Interviewer: Which surface of the target, a YCII-related domain-containing protein from an uncultured Thermomicrobiales bacterium, does this nanobody cover?

The target sequence is: MVLLMEARPSSRIGQDKEGVIGMALFAVVLEFSNDTERRGEVRPAHRQYLATLLEEGKLQQSGPFTDDTGALLIYDAADIAEVQEILSNDPYTPAGIIVGATIKEWNVVISRLEDKDKRP

The starting nanobody is: EVQLVESGGGLVQPGGSLRLSCTASGMFSNILGLGWYRQAPGNQRELAATILSTGLPIYADSVKGRFTISRDKNTVYLQMNSLKPEDTAVYYCHLLLGRGPGYSEQYWGQGTQVTVSS

In silico complex, binder last:
């Protein structure tokens, strides 16, 4: 069946009229390929990209797992589409270093890592 | 003009399979992702599976191991196996285009109903 669909351009990622966008935290678990030499070659570019995200407030924490199989990243993003954009632009992605990704939005209820400014 | 044409939805018993397809057409460039979101009644639309321009698949936890996404040029397929009543939803094709640093455009299909019921 061919249904001519009236595809709509979605809104751009950004502000609505009131200047309020619901930002959320996304836990992303990455799986790395076994090509550790290639990963080492791309790692400087990857870390520079993450530093830019950190400066822009889009990354909260990042680190590889101790068994070297992947990494956990906590992104601060408007929605999961922005997380997809962030992953698409990570140098590890076109280099084939990331072979799997799982994305879960999460709500931080208990944390020791919270900014000291949130203390009463 | 971007158009997304979906097909493959339907009614199936638990444990069954369905295969969705979506073809993106029109003048566009810089595809970041093409895939599927789903929305059950009373819930927000959520990612089911998408495949990035590099071929990297991304799955929601709830479907990992049961759904397989694949892409051939501008057509994306979602093979859904071992379907559960919880998979009942409208499945929307989703195209993400990059438009610059921090800017992207999203396009949505009209949706295809998947119903998993005894």
């Amino acid at each position: 069946m061919v249904l001519l669909m009236e595809a709509r351009p979605s809104s751009r990622i950004g502000q609505d009229k009131e200047g309020v966008i619901g930002m959320a935290l996304f836990a992303v678990v990455l799986e790395f390929s076994n090509d550790t030499e290639r990963r080492g070659e791309v790692r400087p570019a990857h870390r520079q990209y993450l530093a830019t995200l950190l400066e822009e407030g889009k990354l909260q924490q990042s680190g590889p797992f101790t068994d070297d199989t992947g990494a956990l990243l906590i992104y601060d993003a408007a929605d999961i589409a922005e997380v997809q954009e962030i992953l698409s632009n990570d140098p590890y992605t076109p280099a084939g270093i990331i072979v799997g990704a799982t994305i879960k939005e999460w709500n931080v209820v208990i944390s020791r890592l919270e900014d000291k400014d949130k203390r009463p | 003009e971007v158009q997304l044409v979906e097909s493959g939805g339907g009614l199936v018993q638990p444990g069954g399979s369905l295969r969705l397809s979506c073809t993106a057409s029109g003048m566009f460039s810089n595809i970041l992702g093409l895939g599927w979101y789903r929305q059950a009644p009373g819930n927000q639309r959520e990612l089911a599976a998408t495949i990035l321009s590099t071929g990297l698949p991304i799955y929601a936890d709830s479907v990992k191991g049961r759904f397989t996404i694949s892409r051939d040029k501008n057509t994306v397929y979602l093979q859904m196996n071992s379907l559960k009543p919880e998979d009942t939803a409208v499945y929307y094709c989703h195209l993400l285009l990059g438009r610059g640093p921090g800017y992207s455009e999203q396009y949505w299909g009209q949706g295809t109903q998947v119903t998993v019921s005894s």

Designer: Mainly a helix, around target Ile80 to Ser88, and a strand, Val99 to Lys104. Numbering is sequential along each chain, not an antibody scheme. Every structure and effect on binding here is computed, not measured.

Interviewer: The first nanobody edit is p.Ile58Phe, in CDR2, where isoleucine rests against target Ala101 and Ile103. What happens?

Designer: Predicted affinity decreases sharply, and no reliable binding arrangement emerges. The ring may be too bulky to fit against the strand.

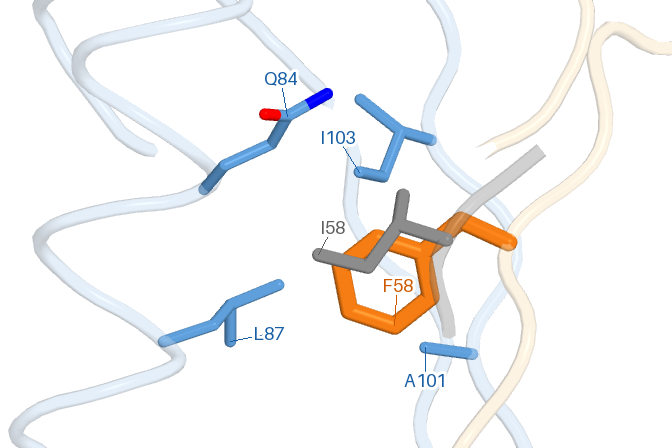
The p.Ile58Phe edit near target Leu87, Ala101 and Ile103, with the old side chain gray, the new orange and target residues blue. Here and below, any dashes link polar atoms that lie close in one sampled model; the description keeps to bonds found in a majority of the models.

Interviewer: And p.Leu32Tyr/p.Leu56Trp/p.Ser104Gln? Leu32, in CDR1, contacts target Glu85 and Ser88; Leu56, in CDR2, covers target Thr93 and Ile98 to Gly100; Ser104, in CDR3, grazes target Glu85.

Designer: The calculation strongly disfavors it and leaves its placement uncertain. Larger side chains could crowd the interface, but none can be blamed individually.

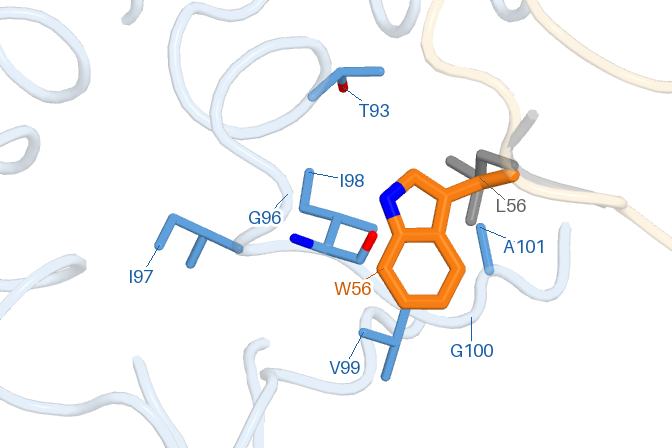
The p.Leu56Trp edit, overlaid on the earlier pose, near target Thr93 and Ile98 to Gly100.

Interviewer: What about p.Leu56Ser alone, on that same target patch?

Designer: It is predicted to be highly deleterious, with no dependable pose. Small, polar serine probably cannot replace leucine's nonpolar cover.

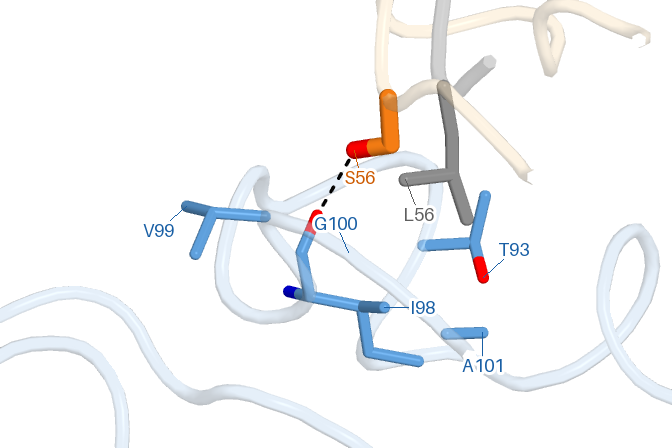
The p.Leu56Ser edit near target Thr93, Ile98 and Val99.

Interviewer: And p.Ile58Trp, again beside target Ala101 and Ile103?

Designer: It is predicted to destabilize the complex severely, leaving the docking unresolved. As with phenylalanine, space seems too tight for an aromatic ring.

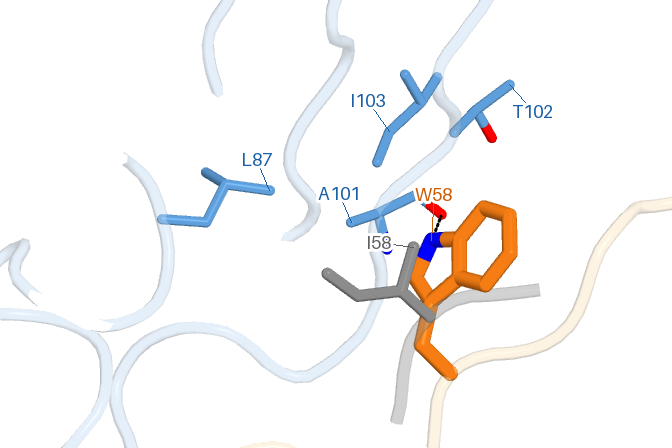
The p.Ile58Trp edit near target Leu87, Ala101 and Ile103.

Interviewer: Next is p.Ile58Pro/p.Ser104Ala/p.Tyr107Arg. Ile58 meets the target strand, Ser104 skims target Glu85, and CDR3's Tyr107 has no consistent contact.

Designer: This is expected to reduce affinity greatly, and its placement is unreliable. Proline might distort the CDR2 backbone, though the other edits could contribute.

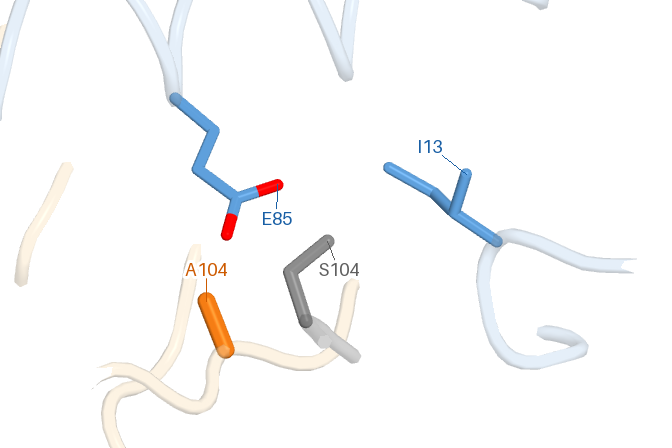
The p.Ser104Ala edit, overlaid on the earlier pose, near target Ile13 and Glu85.

Interviewer: What of p.Leu32Tyr/p.Pro57Tyr/p.Gly102Lys? Leu32 lies on the target helix, CDR2's Pro57 brushes target Ala101, and CDR3's Gly102 hydrogen-bonds through its backbone to target Glu85.

Designer: Predicted affinity decreases. With no trustworthy pose, the cause is unclear. The starting design remains the incumbent, the best so far.

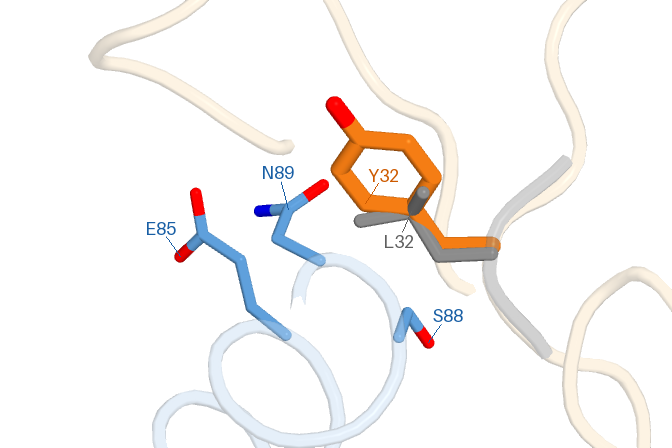
The p.Leu32Tyr edit, overlaid on the earlier pose, near target Glu85, Ser88 and Asn89.

Interviewer: Then comes p.Tyr59Arg, in CDR2, where tyrosine only brushes target Ala101 and Thr102.

Designer: Predicted affinity increases greatly, making this the incumbent. Arg59 forms a salt bridge with target Glu31 and backbone hydrogen bonds with target Ala101 and Ile103. Nanobody Pro57 also pairs with the Ala101 backbone and settles against target Val99 and Gly100, while nanobody Leu32 loses its bond to target Ser88. The long, positive side chain probably anchors CDR2, helping it align like an extra strand.

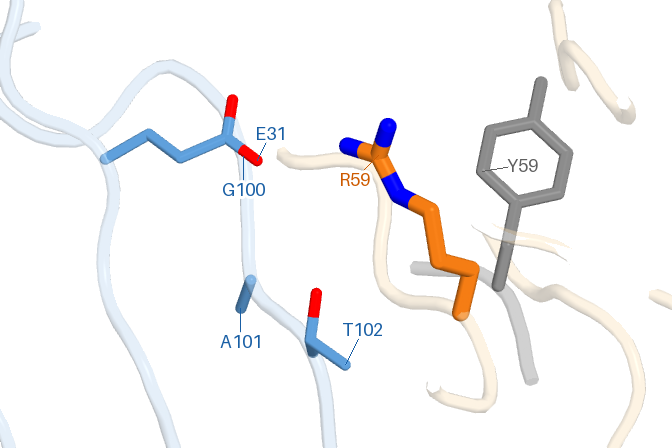
The p.Tyr59Arg edit near target Glu31, Ala101 and Thr102.

Interviewer: How about p.Arg59Tyr/p.Leu97Asp/p.Tyr103Ser? Arg59 holds those contacts; in CDR3, Leu97 has no steady partner and Tyr103 grazes target Glu85.

Designer: It is strongly disfavored by the calculation. The pose shifts, and the salt bridge and strand pairing disappear. Losing arginine is a plausible cause, although it is not isolated here.

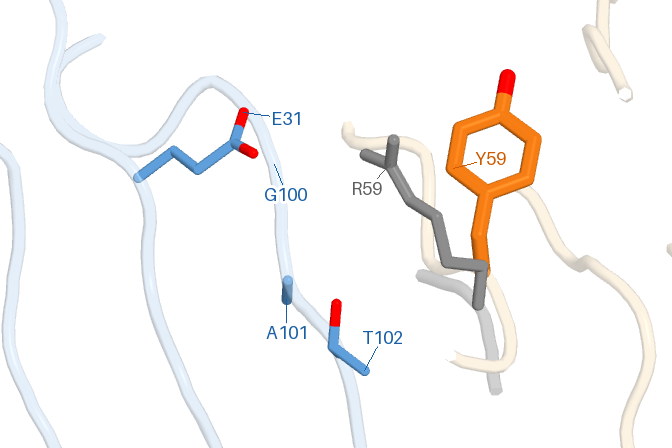
The p.Arg59Tyr edit near target Glu31, Ala101 and Thr102.

Interviewer: And p.Gly102Glu? In the incumbent, this glycine only skims target Glu85.

Designer: It is predicted to be beneficial and is carried forward. The glutamate also makes little contact, and although nanobody Arg59 now leans on target Thr102, the contacts don't really explain the gain.

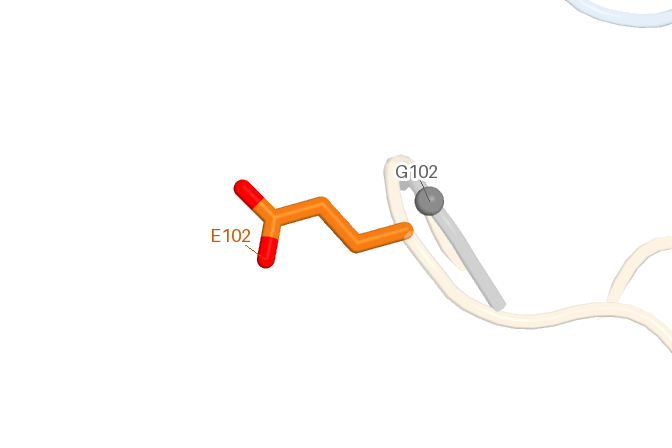
The p.Gly102Glu edit, with the old binder overlaid on the new pose and no target residue close enough to draw.

Interviewer: Now p.Gly98Leu/p.Glu102Gly/p.Gln106Glu, all in CDR3. Gly98 has no regular partner, Glu102 grazes target Glu85, and Gln106 brushes target Asp79 and Ala81.

Designer: This variant is expected to enhance affinity and becomes the incumbent. The pose shifts: Leu98 rests on target Glu85, the restored Gly102 backbone bonds to target Ser11 and Glu85, and Glu106 pairs with the backbone of target Arg8 while touching Ser10. CDR3 seems to bridge the helix and the target's N-terminal loop, but no single edit can take the credit.

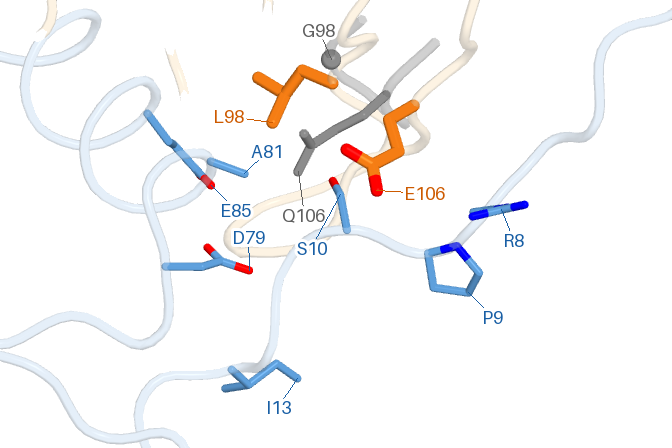
The p.Gln106Glu and p.Gly98Leu edits near target Arg8, Ser10 and Glu85.

Interviewer: What does p.Ile31Lys do, at a CDR1 position without lasting target contact?

Designer: It is predicted to be neutral, so the incumbent stays. Lysine finds no partner either, which probably explains why the charge matters little.

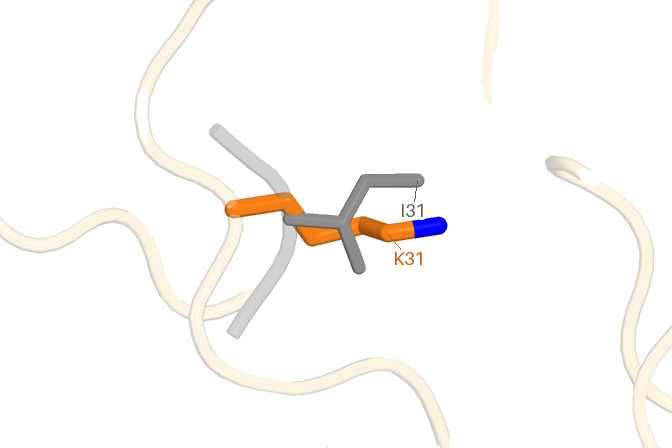
The p.Ile31Lys edit, with no target residue close enough to draw.

Interviewer: And p.Arg59Tyr/p.Tyr103Ser/p.Glu106Gln? Arg59 engages target Glu31 and the strand, Tyr103 skims target Pro9 and Glu85, and Glu106 holds target Arg8 and Ser10.

Designer: It is predicted to destabilize the complex. In a shifted pose, Tyr59 keeps the backbone pairing but lacks the salt bridge, and Gln106 leaves the target loop. Either loss could matter, and the pairing evidently can form without arginine.

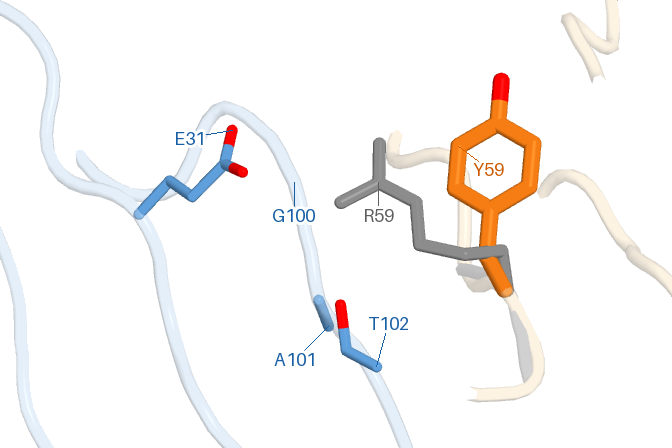
The p.Arg59Tyr edit near target Glu31, Gly100 and Thr102.

Interviewer: What about p.Gly33Ala, in CDR1, where glycine lightly touches target Gln84?

Designer: Predicted affinity is essentially unchanged, and the edit is not kept. Alanine touches Gln84 just as lightly, while CDR2 gains some contacts and loses others. There appears to be room for a methyl group.

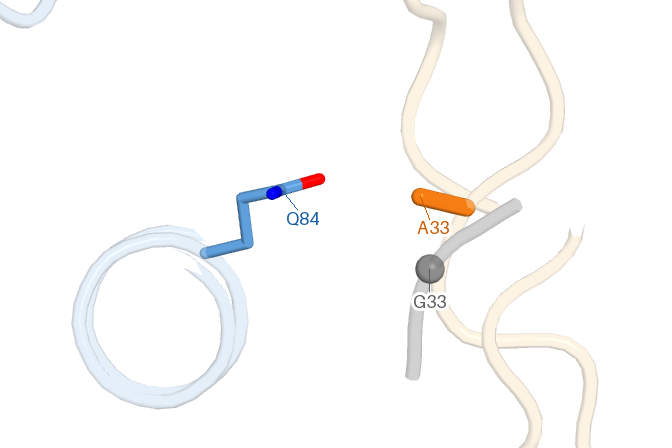
The p.Gly33Ala edit beside target Gln84.

Interviewer: And p.Glu106Asp, where glutamate meets target Arg8 and Ser10?

Designer: The calculation favors neither version, so glutamate stays. The shorter aspartate loses those contacts and merely grazes target Pro9. That suggests they are dispensable, though the retained negative charge might matter.

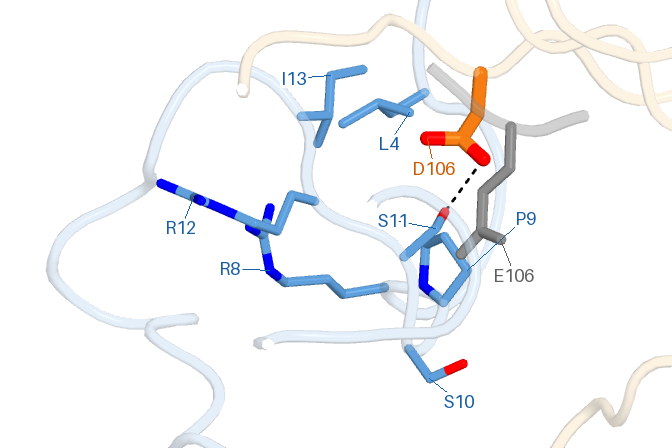
The p.Glu106Asp edit near target Arg8, Pro9 and Ser10.

Interviewer: How does p.Asn30Asp/p.Gly33Ala/p.Gly100Ser fare? CDR1's Asn30 has no stable contact, Gly33 brushes target Gln84, and CDR3's Gly100 brushes target Glu85.

Designer: It is predicted to be neutral and is set aside. The new residues remain just as peripheral, so modest changes here seem tolerated.

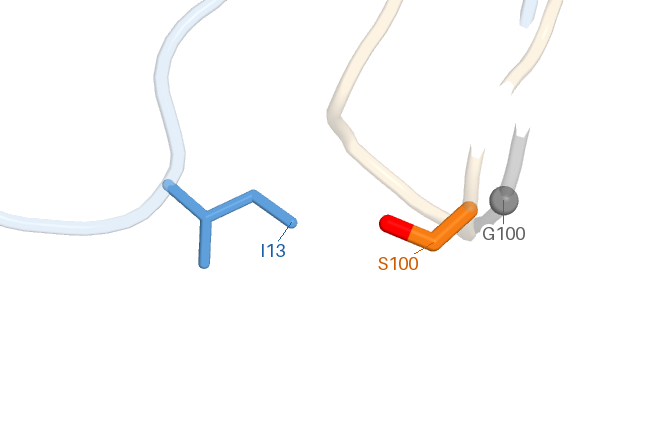
The p.Gly100Ser edit near target Ile13.

Interviewer: And p.Leu32His/p.Arg59Tyr/p.Tyr103Ser? Leu32 sits on target Gln84 and Glu85, Arg59 engages target Glu31 and the strand, and Tyr103 grazes target Pro9 and Glu85.

Designer: Predicted affinity decreases steeply. His32 keeps only Gln84, Tyr59 retains its backbone pairing without the salt bridge, and Ser103 has no steady contact. Nanobody Leu52 also loses target Leu87. Weakening both helix and strand contacts may explain the drop, but the edits cannot be separated.

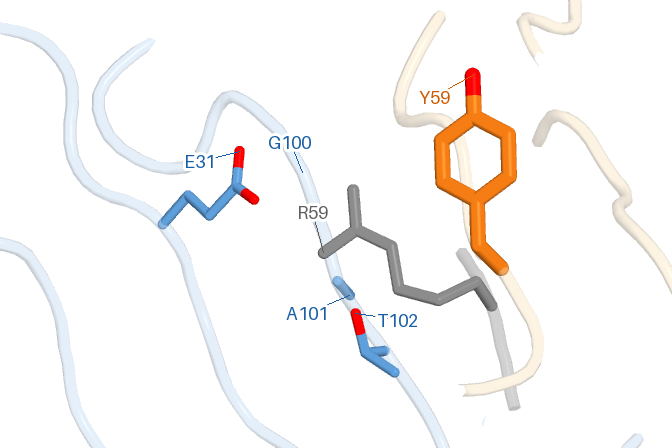
The p.Arg59Tyr edit near target Glu31, Gly100 and Ala101.

Interviewer: Which design is best overall?

Designer: The incumbent, carrying p.Tyr59Arg/p.Gly98Leu/p.Gln106Glu relative to the start. Its predicted affinity is far higher, and its interface is confidently modelled.

Its sequence is: EVQLVESGGGLVQPGGSLRLSCTASGMFSNILGLGWYRQAPGNQRELAATILSTGLPIRADSVKGRFTISRDKNTVYLQMNSLKPEDTAVYYCHLLLLRGPGYSEEYWGQGTQVTVSS

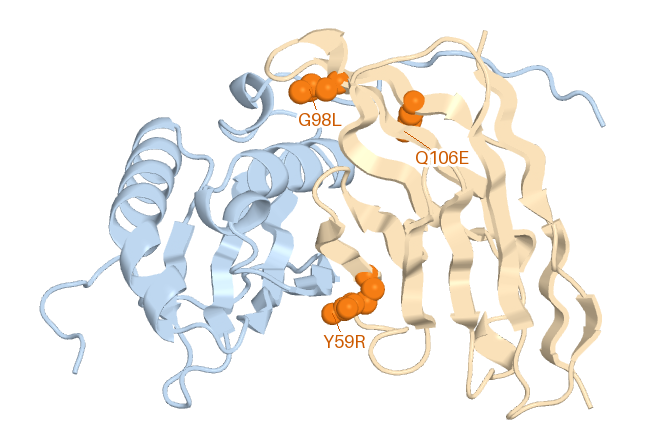
The whole final complex, with the target pale blue, the binder pale orange and side chains differing from the start as orange spheres.

Interviewer: So what does this target want from a binder?

Designer: Above all, the predictions favor CDR2 pairing its backbone with target Ala101 and Ile103, with a long, positive side chain, nanobody Arg59, reaching target Glu31. Beside it they favor medium-sized aliphatic residues: nanobody Leu56 over target Thr93 and Ile98, and nanobody Ile58 against target Leu87 and Ile103.

With less certainty, they favor nanobody Leu32 and Leu98 on the helix around target Glu85, and an acidic residue at nanobody position 106, near the target's N-terminal loop. They disfavor aromatic rings at nanobody position 58, serine at 56, and combinations that give up Arg59. The changes tried at peripheral nanobody positions 30, 31, 33 and 100 offer no predicted gain.